The target is the Bacteriophage T5 Orf172 DNA-binding domain-containing protein from Paramarasmius palmivorus.

Target sequence: MLNTVSKVVSTLEKPLSSAEAPGSIYGFELVNEDPNGVLLFKIGRTERPVPVRQDEWIKKNCFGMDQVWVEDPVHVACCHRVESLVHKRLDEMGFERFTGYCSQCKHRHREIFIIPNRRSWDEVVKPLIEEIEAEVMKRA

Starting nanobody binder, numbered sequentially along its chain: QVQLVESGGGLVQVGGSLRLSCVVSGSIFSKSVVGWYRQAPGKRREMVADIRRLGMTDYAGSVKGRFTISRDNAKKTSYLQMNNVKPEDTGVYYCRLVKDGFYWGQGTQVTVSS

Predicted structure:
């Protein structure tokens, strides 16, 4: 069953939560057997410095996989709203979420995306973050 | 248990066509990203094509316009139609599923002869 109403559009029309805050949208690749194929790519937000959040992820060691962090996270005024909208837009664009269970952290992940290749941050995700930030700021 | 079996490989003349099939023995197929990869002797395995659950495709530049990936969820089968083949298309072709893990077939050999 497809949603015919865009979740991105409906979320843009809602007022910002009182918990909304500036922060960074970050990403990292989980290195898999398939370096030239589909990427497993985690996209998150943090109100703290990105290196602090990065250290927490490295300590989790999910899937026993190495992490390759983007060097250019995007600072945004509304990191909760922007992260949510980026995830919704990726869903709408047809990118699947990798729903693997991780024996290291004992959780099934929901915010790792299966995306086409290593070019995805620069060519897909970062432009999307910037587009969404612009739309969010128009309504602020 | 998920098993992937590739078939349809063999000898094909330069400029010819060949169709590869990947039959999957698991219900996960319809929810997965399906890919075809190839490996030439002495080279790393490389992506050839991917097809997403809803049909969106992506291709390596070296095969774009010549190869077509498709899927039939009812048959749990993905196809790779290889047209206008070139000597550099020679290699072992693998199918791969990804959703909650990575699942690979054993491969099928394609040899392009002049």
């Amino acid at each position: 069953m497809l949603n015919t109403v865009s979740k991105v559009v409906s979320t843009l029309e809602k007022p910002l939560s009182s918990a909304e805050a500036p922060g960074s949208i970050y990403g990292f690749e989980l290195v898999n057997e398939d370096p030239n194929g589909v990427l497993l790519f985690k996209i998150g937000r943090t109100e703290r410095p990105v290196p602090v959040r990065q250290d927490e992820w490295i300590k989790k060691n999910c899937f026993g996989m190495d992490q390759v962090w983007v060097e250019d996270p995007v600072h945004v005024a509304c990191c909760h709203r922007v992260e949510s909208l980026v995830h919704k837009r990726l869903d709408e664009m047809g990118f699947e979420r990798f729903t693997g269970y991780c024996s290291q952290c004992k959780h099934r992940h929901r915010e790792i995306f299966i995306i086409p290749n290593r070019r995805s941050w620069d060519e897909v995700v970062k432009p999307l973050i910037e587009e969404i930030e612009a739309e969010v700021m128009k309504r602020a | 248990q998920v098993q992937l079996v590739e078939s349809g490989g063999g000898l094909v003349q330069v400029g010819g066509s060949l169709r590869l099939s990947c039959v999957v023995s698991g219900s996960i197929f319809s929810k997965s990203v399906v890919g075809w990869y190839r490996q030439a002797p002495g080279k790393r395995r490389e992506m050839v094509a991917d097809i997403r659950r809803l049909g969106m495709t992506d291709y390596a530049g070296s095969v774009k316009g010549r190869f077509t990936i498709s899927r039939d969820n009812a048959k749990k089968t993905s196809y790779l139609q290889m047209n206008n083949v070139k000597p550099e298309d020679t290699g072992v072709y693998y199918c791969r599923l990804v959703k909650d893990g990575f699942y690979w077939g054993q491969g099928t050999q394609v040899t392009v002869s002049s």

Every structure and binding outcome here comes from prediction rather than measurement.

What does R52→Y + D100→A + G101→P do to the starting binder, the first reference?

Result: Computed binding goes down sharply. In the reference, R52 of CDR2 lies against target F95, forms a salt bridge with target E96 and hydrogen-bonds to the backbone of target I114. D100 and G101 of CDR3 only graze the surface around target F98. The variant cannot be placed reliably, and no single substitution can be blamed.

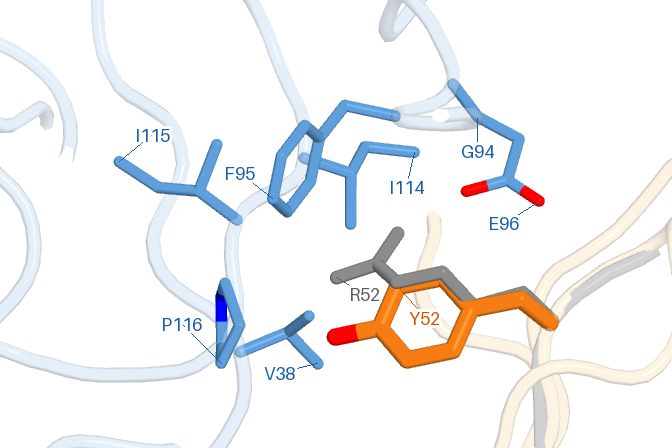
R52→Y is overlaid on the reference pose near target F95, E96 and I114, with the old side chain gray, the new one orange and target residues blue. In every panel, a dashed line is a polar contact in that particular model; only those that persist from model to model count as bonds in the text.

How does M56→I + V98→M + F102→I fare?

Result: This step brings a large predicted loss. Binder M56 originally rests on target F95, V98 on target F98 and I114, and F102 on target N32, L40 and F98. No dependable pose emerges although all three replacements are hydrophobic, suggesting that shape matters at one or more of these positions.

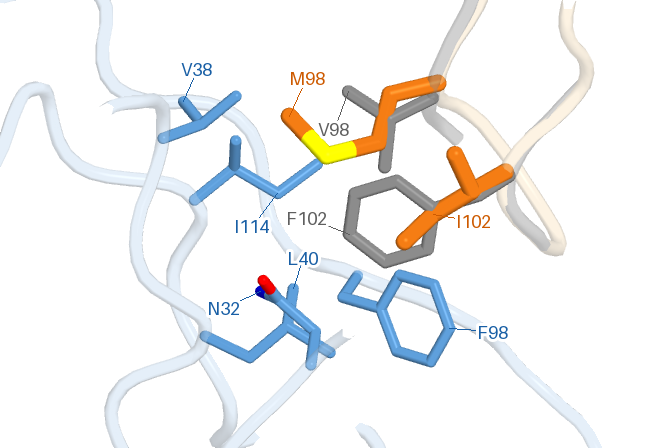
V98→M + F102→I is overlaid on the reference pose beside target L40, F98 and I114.

What happens with R96→Y?

Result: The calculation strongly disfavors it and leaves the binder's placement uncertain. R96 of CDR3 only brushes target V38, so its contacts do not explain the loss.

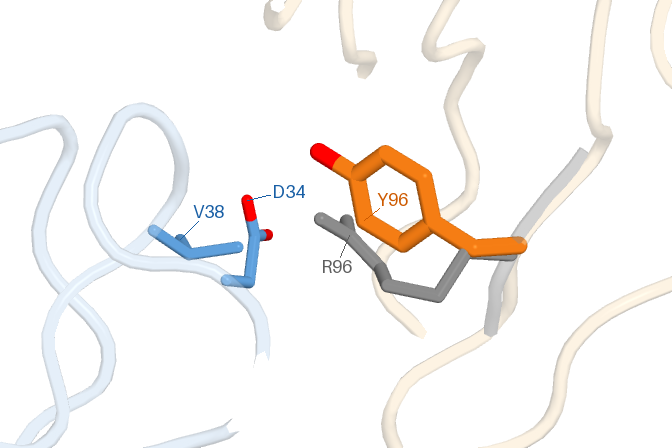
R96→Y appears on the reference pose near target D34 and V38.

And R96→Y + K99→L + F102→Y?

Result: Predicted affinity falls steeply, with no reliable pose. In the reference, K99 hydrogen-bonds to the backbones of target R97 and T99. Leucine removes its charge, while tyrosine adds a hydroxyl to the binder ring touching target L40 and F98. Since R96→Y is damaging alone, the effects of the other two remain unknown.

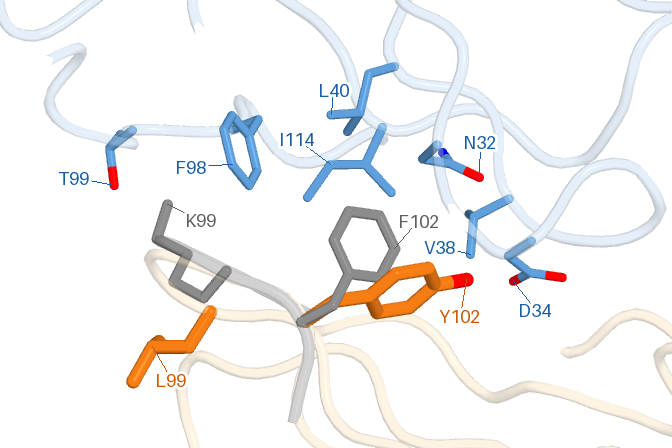
K99→L + F102→Y is laid onto the reference pose near target L40, F98 and T99.

What is the effect of F102→V?

Result: It is predicted to destabilize the complex greatly. The variant has no trustworthy pose, but valine is probably too short to replace a ring that reaches target N32, L40 and F98.

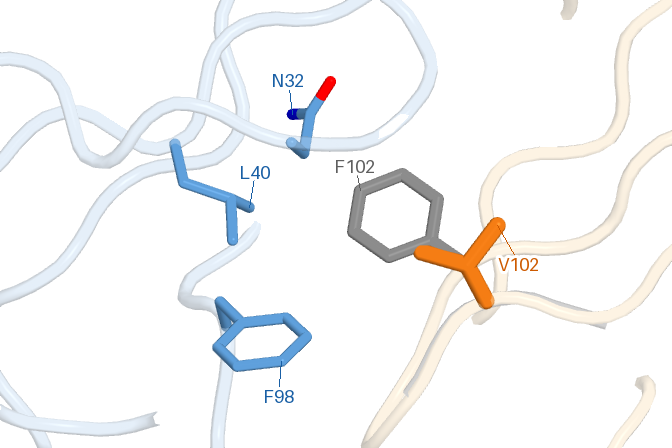
F102→V is drawn on the reference pose with target N32, L40 and F98.

What about D100→W?

Result: Computed binding goes far down. Binder D100 only skims target F98, T99, G100 and R108. Tryptophan might crowd this edge, or the loop might depend on aspartate, but the variant's placement is too uncertain to tell.

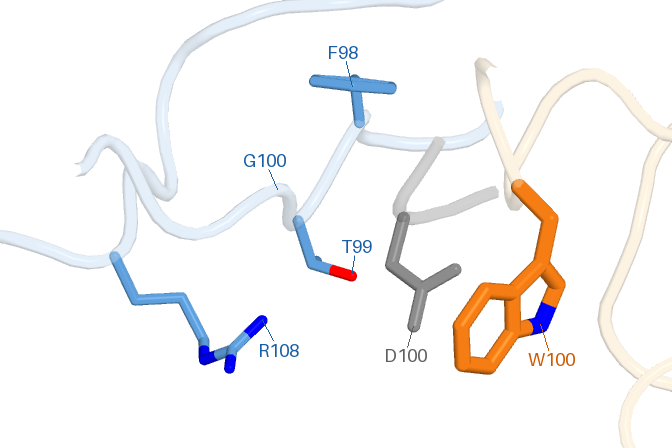
D100→W is overlaid on the reference pose near target F98, T99, G100 and R108.

What does R52→Y do by itself?

Result: Predicted affinity rises sharply, and this variant becomes the reference. Y52 gives up the salt bridge to target E96, still hydrogen-bonds to the backbone of target I114, and lies against target F95, I114 and P116. An aromatic ring plausibly suits this nonpolar patch better than arginine.

Binder R53 now forms a salt bridge with target E96 in place of its backbone hydrogen bond. Binder D58 meets target P116, and K99 loses its bond to target R97. In hindsight, the first step's loss points to D100→A, G101→P or both.

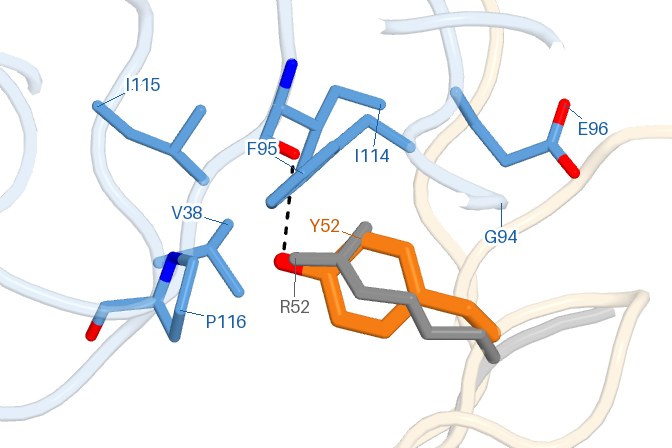
R52→Y is shown with target F95, E96, I114 and P116.

With Y52 in the reference, what follows from D50→L + Y52→I + D58→V?

Result: A large predicted loss follows, without a credible pose. Binder D50 and D58, which touch target V38 and P116 respectively, lose their charges, and position 52 loses its ring and hydroxyl. Removing tyrosine is a plausible cause, though this step does not isolate it.

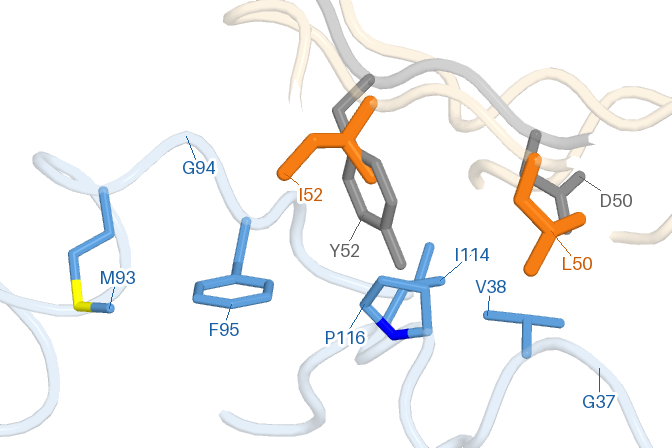
D50→L + Y52→I is shown near target V38, F95, I114 and P116.

How does the complex respond to D100→K?

Result: The substitution is strongly disfavored by the calculation. K100 forms a salt bridge with target E96, but the binder sits in a different pose, so the new ion pair is no simple addition to the old interface. Both lysine and tryptophan fare badly here, suggesting that aspartate supports the original arrangement.

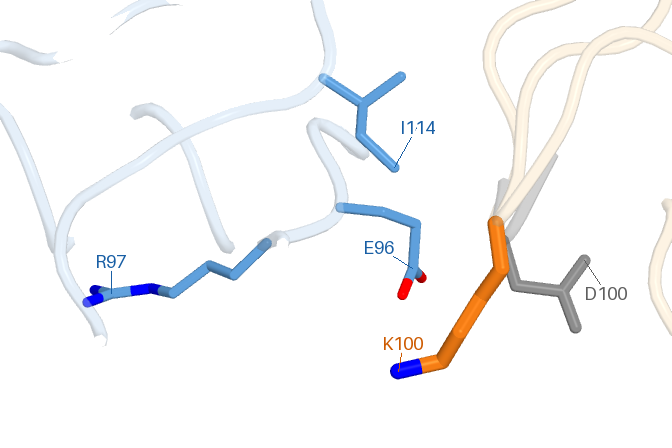
D100→K is shown near target E96, R97 and I114, with the old binder laid onto the new pose.

What comes of R53→W?

Result: Predicted affinity falls a long way, and no convincing pose is found. Tryptophan cannot reproduce the salt bridge from binder R53 to target E96, which may account for the loss.

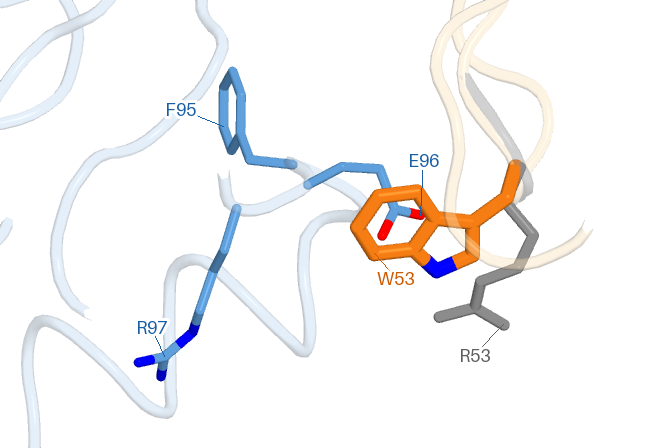
R53→W is laid onto the reference pose beside target F95, E96 and R97.

What does K99→F do?

Result: Computed binding goes down. The backbone-to-backbone hydrogen bond with target T99 survives, as it needs no particular side chain, but the ring adds no packing. Elsewhere, binder R53 regains a backbone hydrogen bond to target E96, and binder L54 loses contact with target G94. These shifts do not clearly explain the loss.

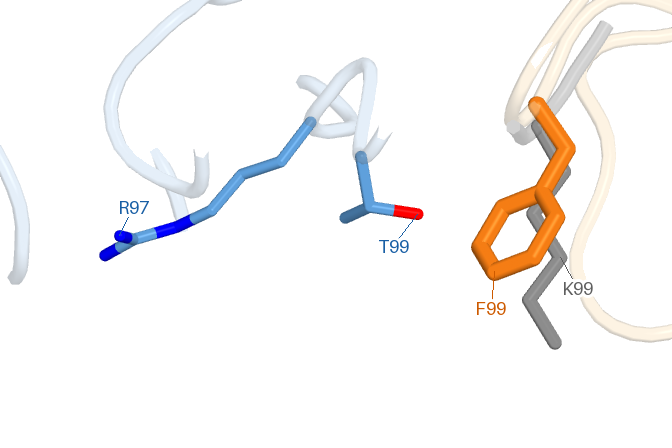
K99→F is shown beside target R97 and T99.

How does V33→M + R53→K + R96→L compare with the reference?

Result: It is predicted to destabilize the complex severely, and its pose is unresolved. Methionine may be too long where V33 of CDR1 fits against target E96 and I114. Lysine keeps the charge facing target E96 but changes its geometry, and leucine removes a positive charge near target D34. Any of these could contribute.

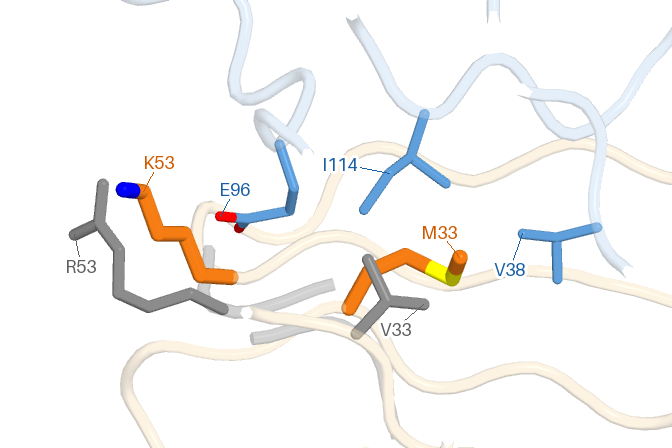
V33→M + R53→K is shown with target V38, E96 and I114.

What happens with D50→P + L54→F + V98→I?

Result: Computed binding goes up, and all three substitutions pass into the new reference. P50 keeps the contact with target V38, F54 reaches target M93 as well as G94, and I98 stays against target F98 and I114. Removing a charge beside valine, or filling a hydrophobic patch more fully, could help.

Elsewhere, binder M47 gains contact with target V38, while binder Y37 loses contact with target G37. Binder D58 trades its packing against target P116 for a hydrogen bond to target N117.

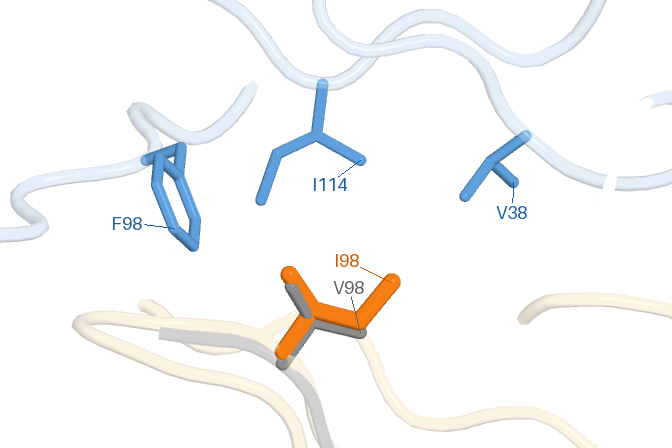
V98→I is shown with target V38, F98 and I114.

What if F54→L restores the earlier leucine?

Result: Predicted affinity is essentially unchanged, and the reference keeps F54. Leucine still touches target G94 but no longer reaches target M93. That contact therefore seems dispensable, and the preceding gain probably comes from D50→P, V98→I or both.

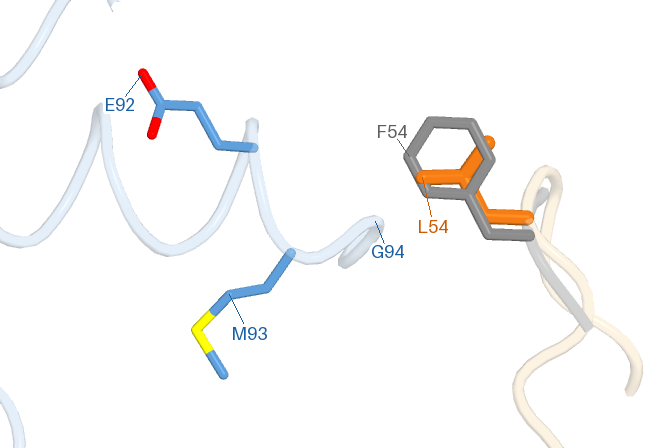
F54→L is shown near target E92, M93 and G94.

What is the effect of V33→S + F54→Q + D58→Y?

Result: The predicted loss is large, and the binder cannot be positioned with confidence. Polar side chains replace nonpolar ones against target I114 and M93, while a bulky ring replaces the aspartate bonded to target N117. Their separate effects are unknown.

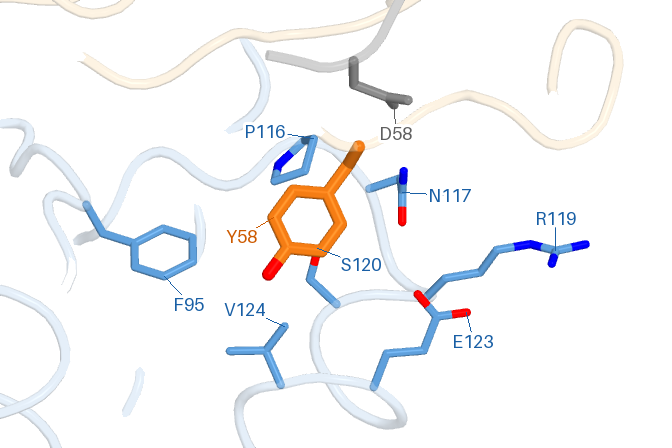
D58→Y is shown near target F95, P116, N117 and R119.

Which design comes out best overall?

The binder carrying D50→P + R52→Y + L54→F + V98→I does, with a large predicted gain over the start.

Final sequence: QVQLVESGGGLVQVGGSLRLSCVVSGSIFSKSVVGWYRQAPGKRREMVAPIYRFGMTDYAGSVKGRFTISRDNAKKTSYLQMNNVKPEDTGVYYCRLIKDGFYWGQGTQVTVSS

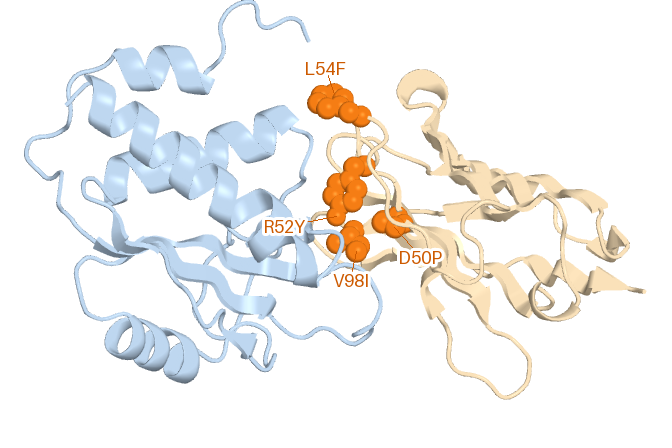
The whole final complex shows the target in pale blue and the binder in pale orange, with side chains that differ from the start as orange spheres.

What does this target want from a binder?

The predictions favor well-fitted nonpolar contact with target F95, F98, I114 and P116. The clearest evidence is for aromatic rings at binder Y52, which also hydrogen-bonds to the target backbone, and F102, which covers target L40 and F98. Binder V33, P50, M56 and I98 supply further packing, though none is tested alone, and position 54 accepts leucine or phenylalanine.

Around this core, the favored model pairs binder R53 with target E96 and binder R96 with target D34 in salt bridges. Binder Y37, D58 and the backbone of K99 add hydrogen bonds.

The calculations argue against shrinking binder F102 to valine, putting the tested aromatic residues in place of R53, R96 or K99, and exchanging D100 for tryptophan or lysine, however lightly that aspartate touches the target.